Client: The target is serine O-acetyltransferase from Bacteroides thetaiotaomicron: MKALRMFQSDYNRWYSGEINEEKLNMTPQFQAVLLYCIANNVCKIGADSFSLLGRHIGQIEIYYSTDIGPGFKINHGVGSVIGARAKIGSNFTIHQNCTIGDRKGGRPTIGDNVVMYAGLMVLGKISVDRVVLWEPIVLF

The starting nanobody, numbered sequentially, is: DVQLVESGGGLVQPGGSLRLSCAASESISKNALLAWYRQGPGEQRELVAVILSPSLINYADSVKGRFTISRDNAKNMVYLLMSNLRPEDTAVYYCNRNLLEPWGQGTQVTVSS

Consultant: All structures and outcomes here are computed predictions, with no experimental confirmation.

Client: What does L56I do in the nanobody?

Consultant: It makes a poorer predicted binder. In CDR2, L56 rests against L53 on a target helix, but with isoleucine the model cannot place the nanobody confidently. Isoleucine is equally greasy but branches nearer the backbone, which may fit this spot less well.

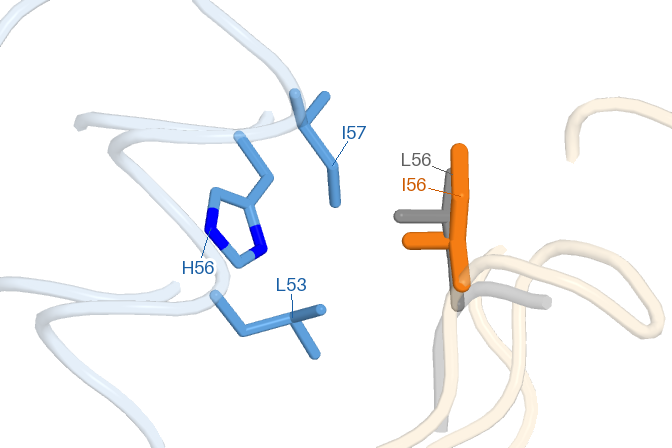
L56I near target L53, H56 and I57, with the old side chain gray, the new one orange and target residues blue. Only one of the repeated predictions is pictured each time, with dashes for its possible hydrogen bonds; the text follows the consensus of the predictions, so the two can differ.

Client: How about A32S+N58I+L99K?

Consultant: Predicted binding is greatly reduced. Originally, A32 in CDR1 grazes target N25, N58 in CDR2 lies against target S49, F50 and L53, and L99 in CDR3 meets target M1, L34 and I38. The variant has no reliable pose. A charge in that last, nonpolar patch could be costly, but no replacement can be singled out.

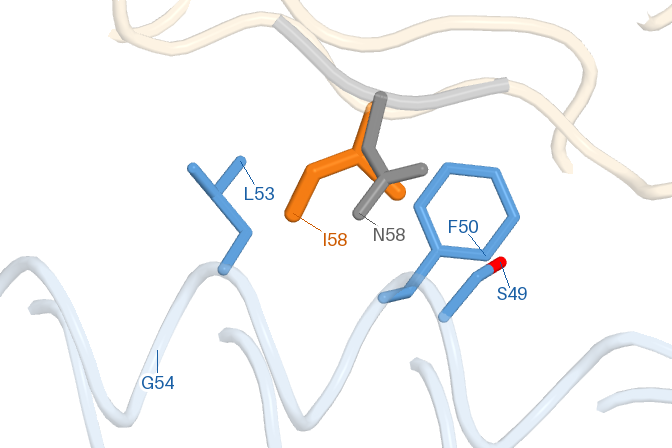
N58I near target S49, F50, L53 and G54, with the variant laid onto the earlier pose.

Client: And R97K?

Consultant: It comes out far behind in the prediction. R97 in CDR3 forms a salt bridge with target E21, whereas the lysine variant's placement is uncertain. Lysine keeps the charge, so arginine's reach and broad hydrogen-bonding tip probably matter too.

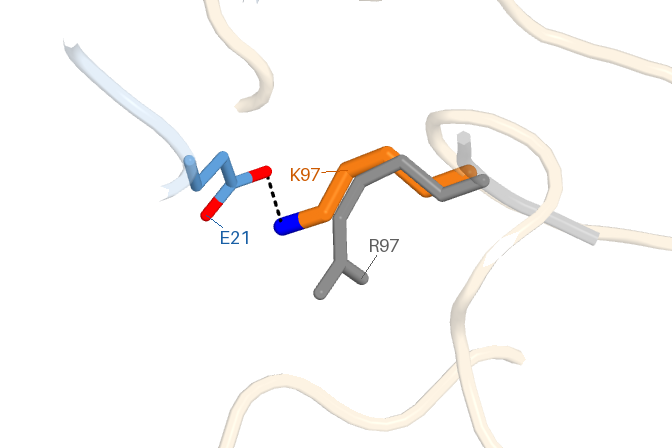
R97K beside target E21.

Client: What happens with L100I?

Consultant: The variant is far less likely to bind, by the model. L100 in CDR3 nestles against target I19 and E21. Only the branching changes, suggesting sensitivity to shape, though there is no dependable pose to show how.

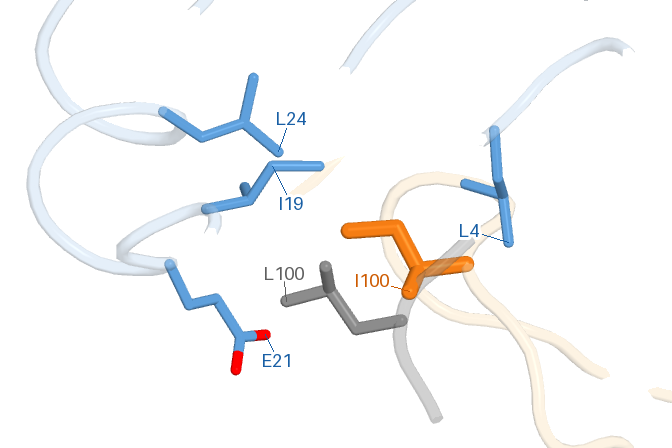
L100I near target L4, I19, E21 and L24.

Client: What about L56I+N58V+L99V?

Consultant: It is a much poorer predicted binder, with no trustworthy pose. Side chains branching close to the backbone replace two that touch target L53 and one that touches target L34 and I38. L56I is already unfavorable alone, but the others' shares cannot be separated.

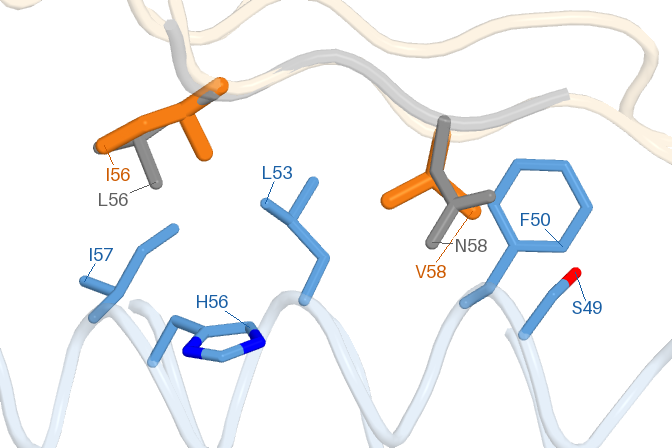
N58V and L56I near target S49, F50, L53, H56 and I57, with the variant laid onto the earlier pose.

Client: How does N58F fare?

Consultant: It is expected to reduce affinity. N58 donates a hydrogen bond to the backbone of target S49 and sits against that helix. A phenyl ring may be too bulky there, although the complex is too uncertain to show a clash.

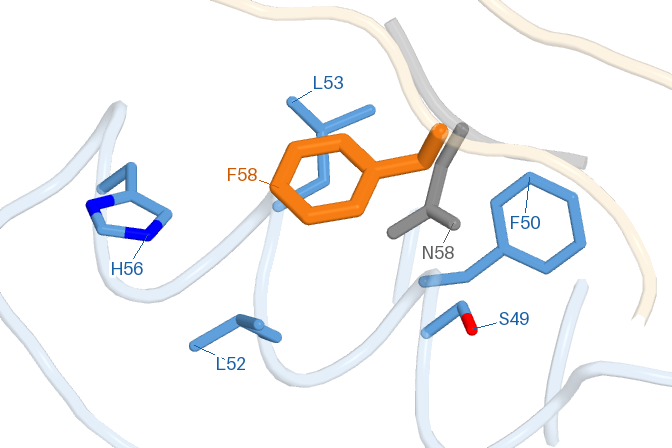
N58F near target S49, F50, L52, L53 and H56.

Client: And L56Q+N58Q+L99D?

Consultant: That falls far behind in the prediction, and the model settles on no clear arrangement. Two glutamines replace the residues against target L53, while an acid replaces the leucine among target M1, L34 and I38. Burying carboxylate is generally expensive, but any of these could contribute.

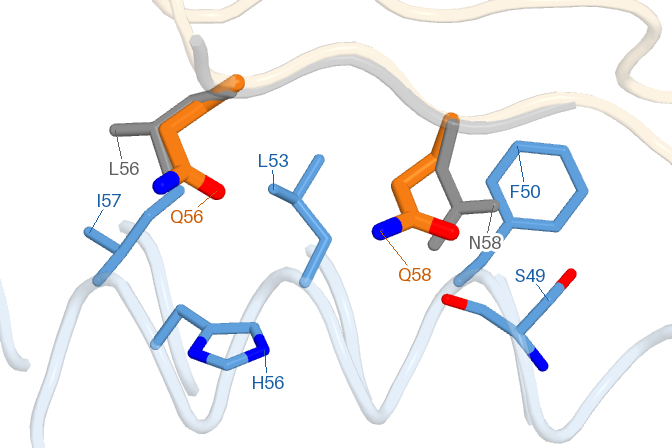
N58Q and L56Q near target S49, F50, L53, H56 and I57, with the variant laid onto the earlier pose.

Client: What does S29V+V50F+Y59D give?

Consultant: Predicted binding is sharply reduced, so the starting nanobody remains the best design so far. S29 in CDR1 only brushes target N25. In CDR2, V50 meets target F50 and L53, and Y59's backbone hydrogen-bonds to target S49. Crowding at binder position 50 is plausible, but the variant's pose is unreliable and the cause unresolved.

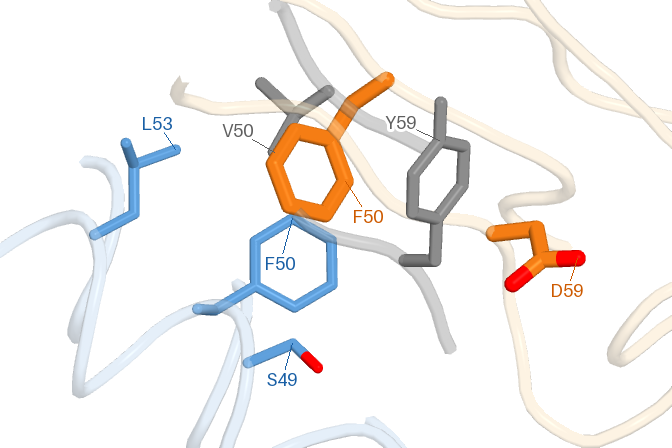
V50F and Y59D near target S49, F50 and L53.

Client: What about N58A?

Consultant: It is a much better predicted binder and becomes the best design so far. Alanine gives up the hydrogen bond to target S49 yet still touches S49, F50 and L53. Framework Y37 gains contact with target I38, binder L99 reaches target A3, and framework D61 no longer sits near the like charge of target D48. A small side chain seemingly lets the surfaces settle together better.

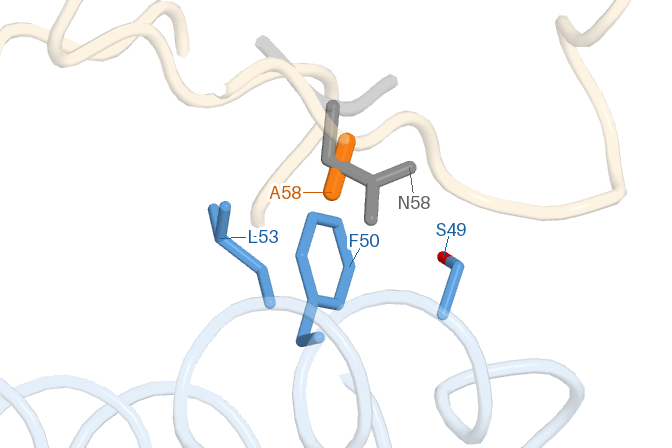
N58A against target S49, F50 and L53.

Client: With that carried forward, what does N31L do?

Consultant: Predicted binding is essentially unchanged, and N31 stays. In CDR1, asparagine lies against target N25 and makes a backbone hydrogen bond to target Q31. Leucine keeps only a glancing touch on N25, so those contacts appear dispensable.

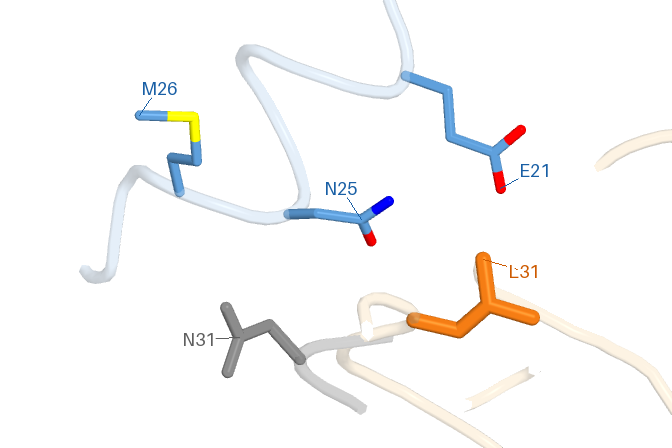
N31L near target E21, N25 and M26.

Client: And N31F?

Consultant: It is far less likely to bind, by the model. The ring lies against target E21 instead of N25, and binder R97 loses its close packing with E21. Binder K30 and A32 gain backbone hydrogen bonds to target N25, evidently without compensating. The ring may be intruding on arginine's partner.

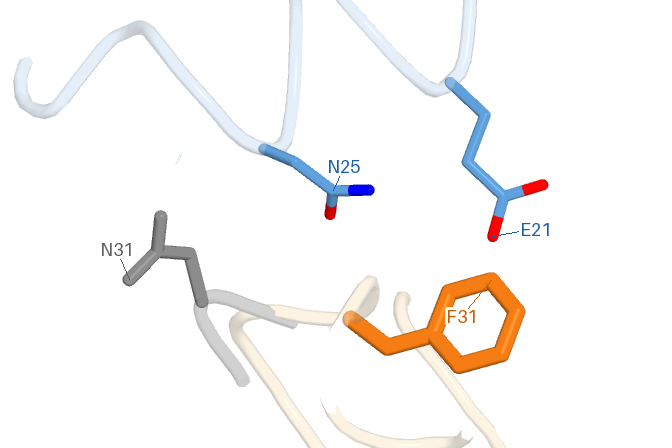
N31F near target E21 and N25, with the old binder laid onto the new pose.

Client: How does L56K compare?

Consultant: It comes out ahead in the prediction and is kept alongside N58A. Lysine touches target L53 just as leucine does, so the contacts do not explain the gain. Perhaps its flexible, unbranched stem covers L53 while the charged tip stays in water.

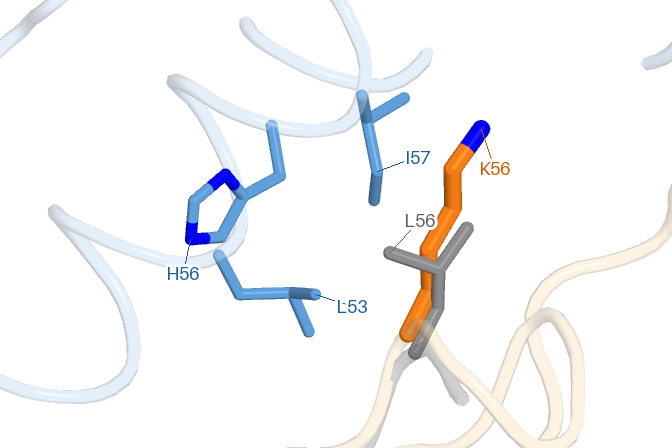
L56K near target L53, H56 and I57.

Client: What about S29N+L52I+L99V?

Consultant: Predicted binding is improved, and all three join the best design so far. N29 makes fuller contact with target N25 than serine does, and I52 in CDR2 preserves leucine's contact with target I57. V99 retains target L4, L34 and I38, trading A3 for M1. Binder L33 picks up target L35 as V50 lets it go, and framework L47 loses a backbone hydrogen bond to target V42. The credit belongs to the combination, though valine at 99 is clearly tolerated here.

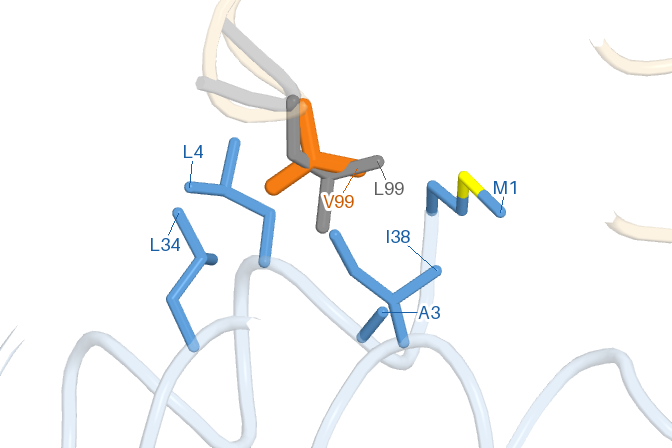
L99V among target M1, A3, L4, L34 and I38.

Client: What does A58V do from there?

Consultant: It is expected to reduce affinity greatly. Valine touches the same target S49, F50 and L53, but its neighbors lose hold: binder V50 leaves L53, A60 leaves F50, and Y59 loses its hydrogen bond to S49. Gains elsewhere, including a salt bridge from framework E46 to target K44, do not offset this. Two extra methyl groups probably wedge CDR2 away from the helix.

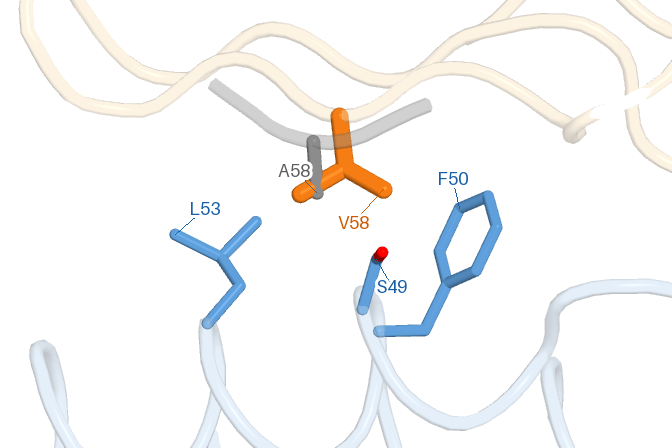
A58V against target S49, F50 and L53.

Client: And V99I?

Consultant: It comes out about level in the prediction, so V99 stays. Isoleucine keeps target M1, L4, L34 and I38 and adds A3. This nonpolar patch seems to accept an extra carbon without rewarding it.

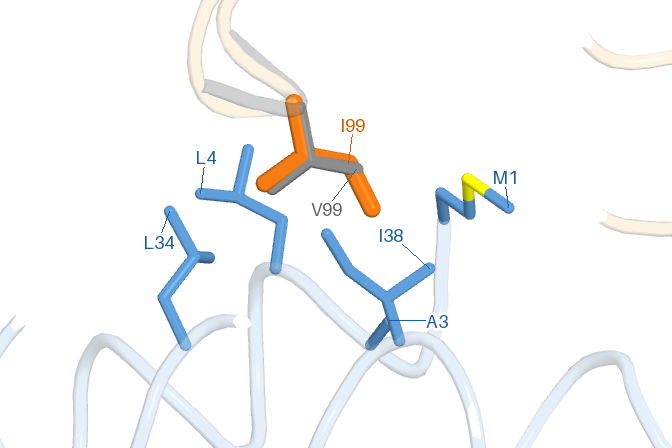
V99I among target M1, A3, L4, L34 and I38.

Client: What happens with R97D?

Consultant: It is a poorer predicted binder. The salt bridge to target E21 gives way to two negative charges close together. Binder N98 also loses its hydrogen bonds to target E21 and N25 and its contact with L24. New contacts with target L4, L35 and I38 fall short, probably because repulsion unsettles this polar cluster.

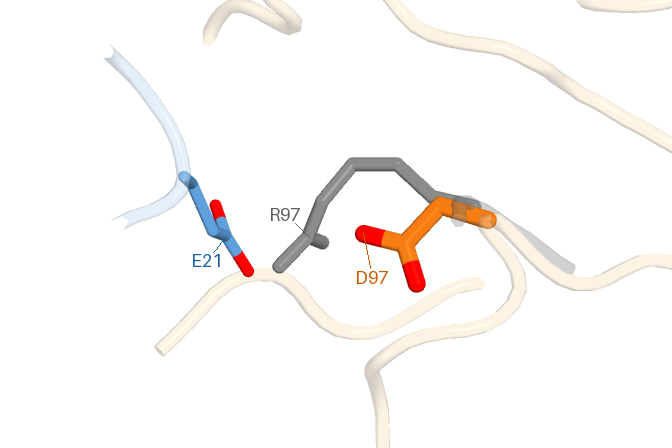
R97D beside target E21.

Client: Which design is best overall, and what does this target want?

Consultant: The best carries S29N+L52I+L56K+N58A+L99V and is a far better predicted binder than the start, with a confidently modelled interface: DVQLVESGGGLVQPGGSLRLSCAASESINKNALLAWYRQGPGEQRELVAVIISPSKIAYADSVKGRFTISRDNAKNMVYLLMSNLRPEDTAVYYCNRNVLEPWGQGTQVTVSS

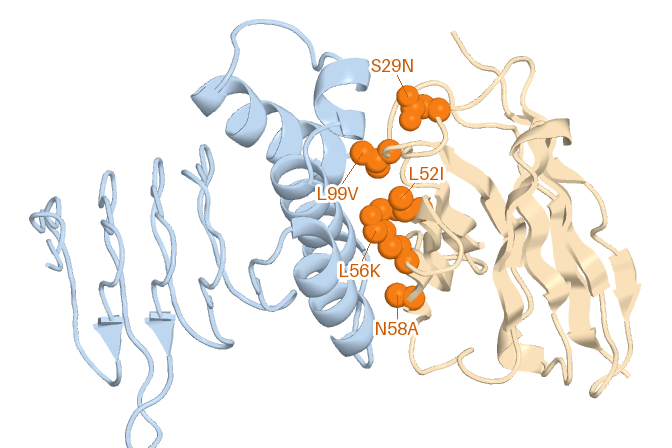
The final complex, with the target pale blue, the binder pale orange and side chains differing from the start as orange spheres.

Consultant: The predictions favor a close fit against the target helix bearing S49, F50, L53 and I57. That means tiny alanine at binder position 58, even at the cost of a hydrogen bond, with aliphatic side chains at 50 and 52 and flexible lysine at 56. Framework Y37 and L47 add nonpolar contact with target I38, though neither is varied.

In CDR3, they favor arginine at 97 opposite target E21, beside the hydrogen-bonding N98, and leucine at 100. Position 99 suits valine or isoleucine against target M1, L4, L34 and I38.

They argue against valine or phenylalanine at 58, an aromatic ring at 31, and lysine or aspartate at 97. Charges at 99 look doubtful, but appear only in combinations. Even swapping leucine for isoleucine is unfavorable at 56 and 100, so shape seems to matter as much as chemical class.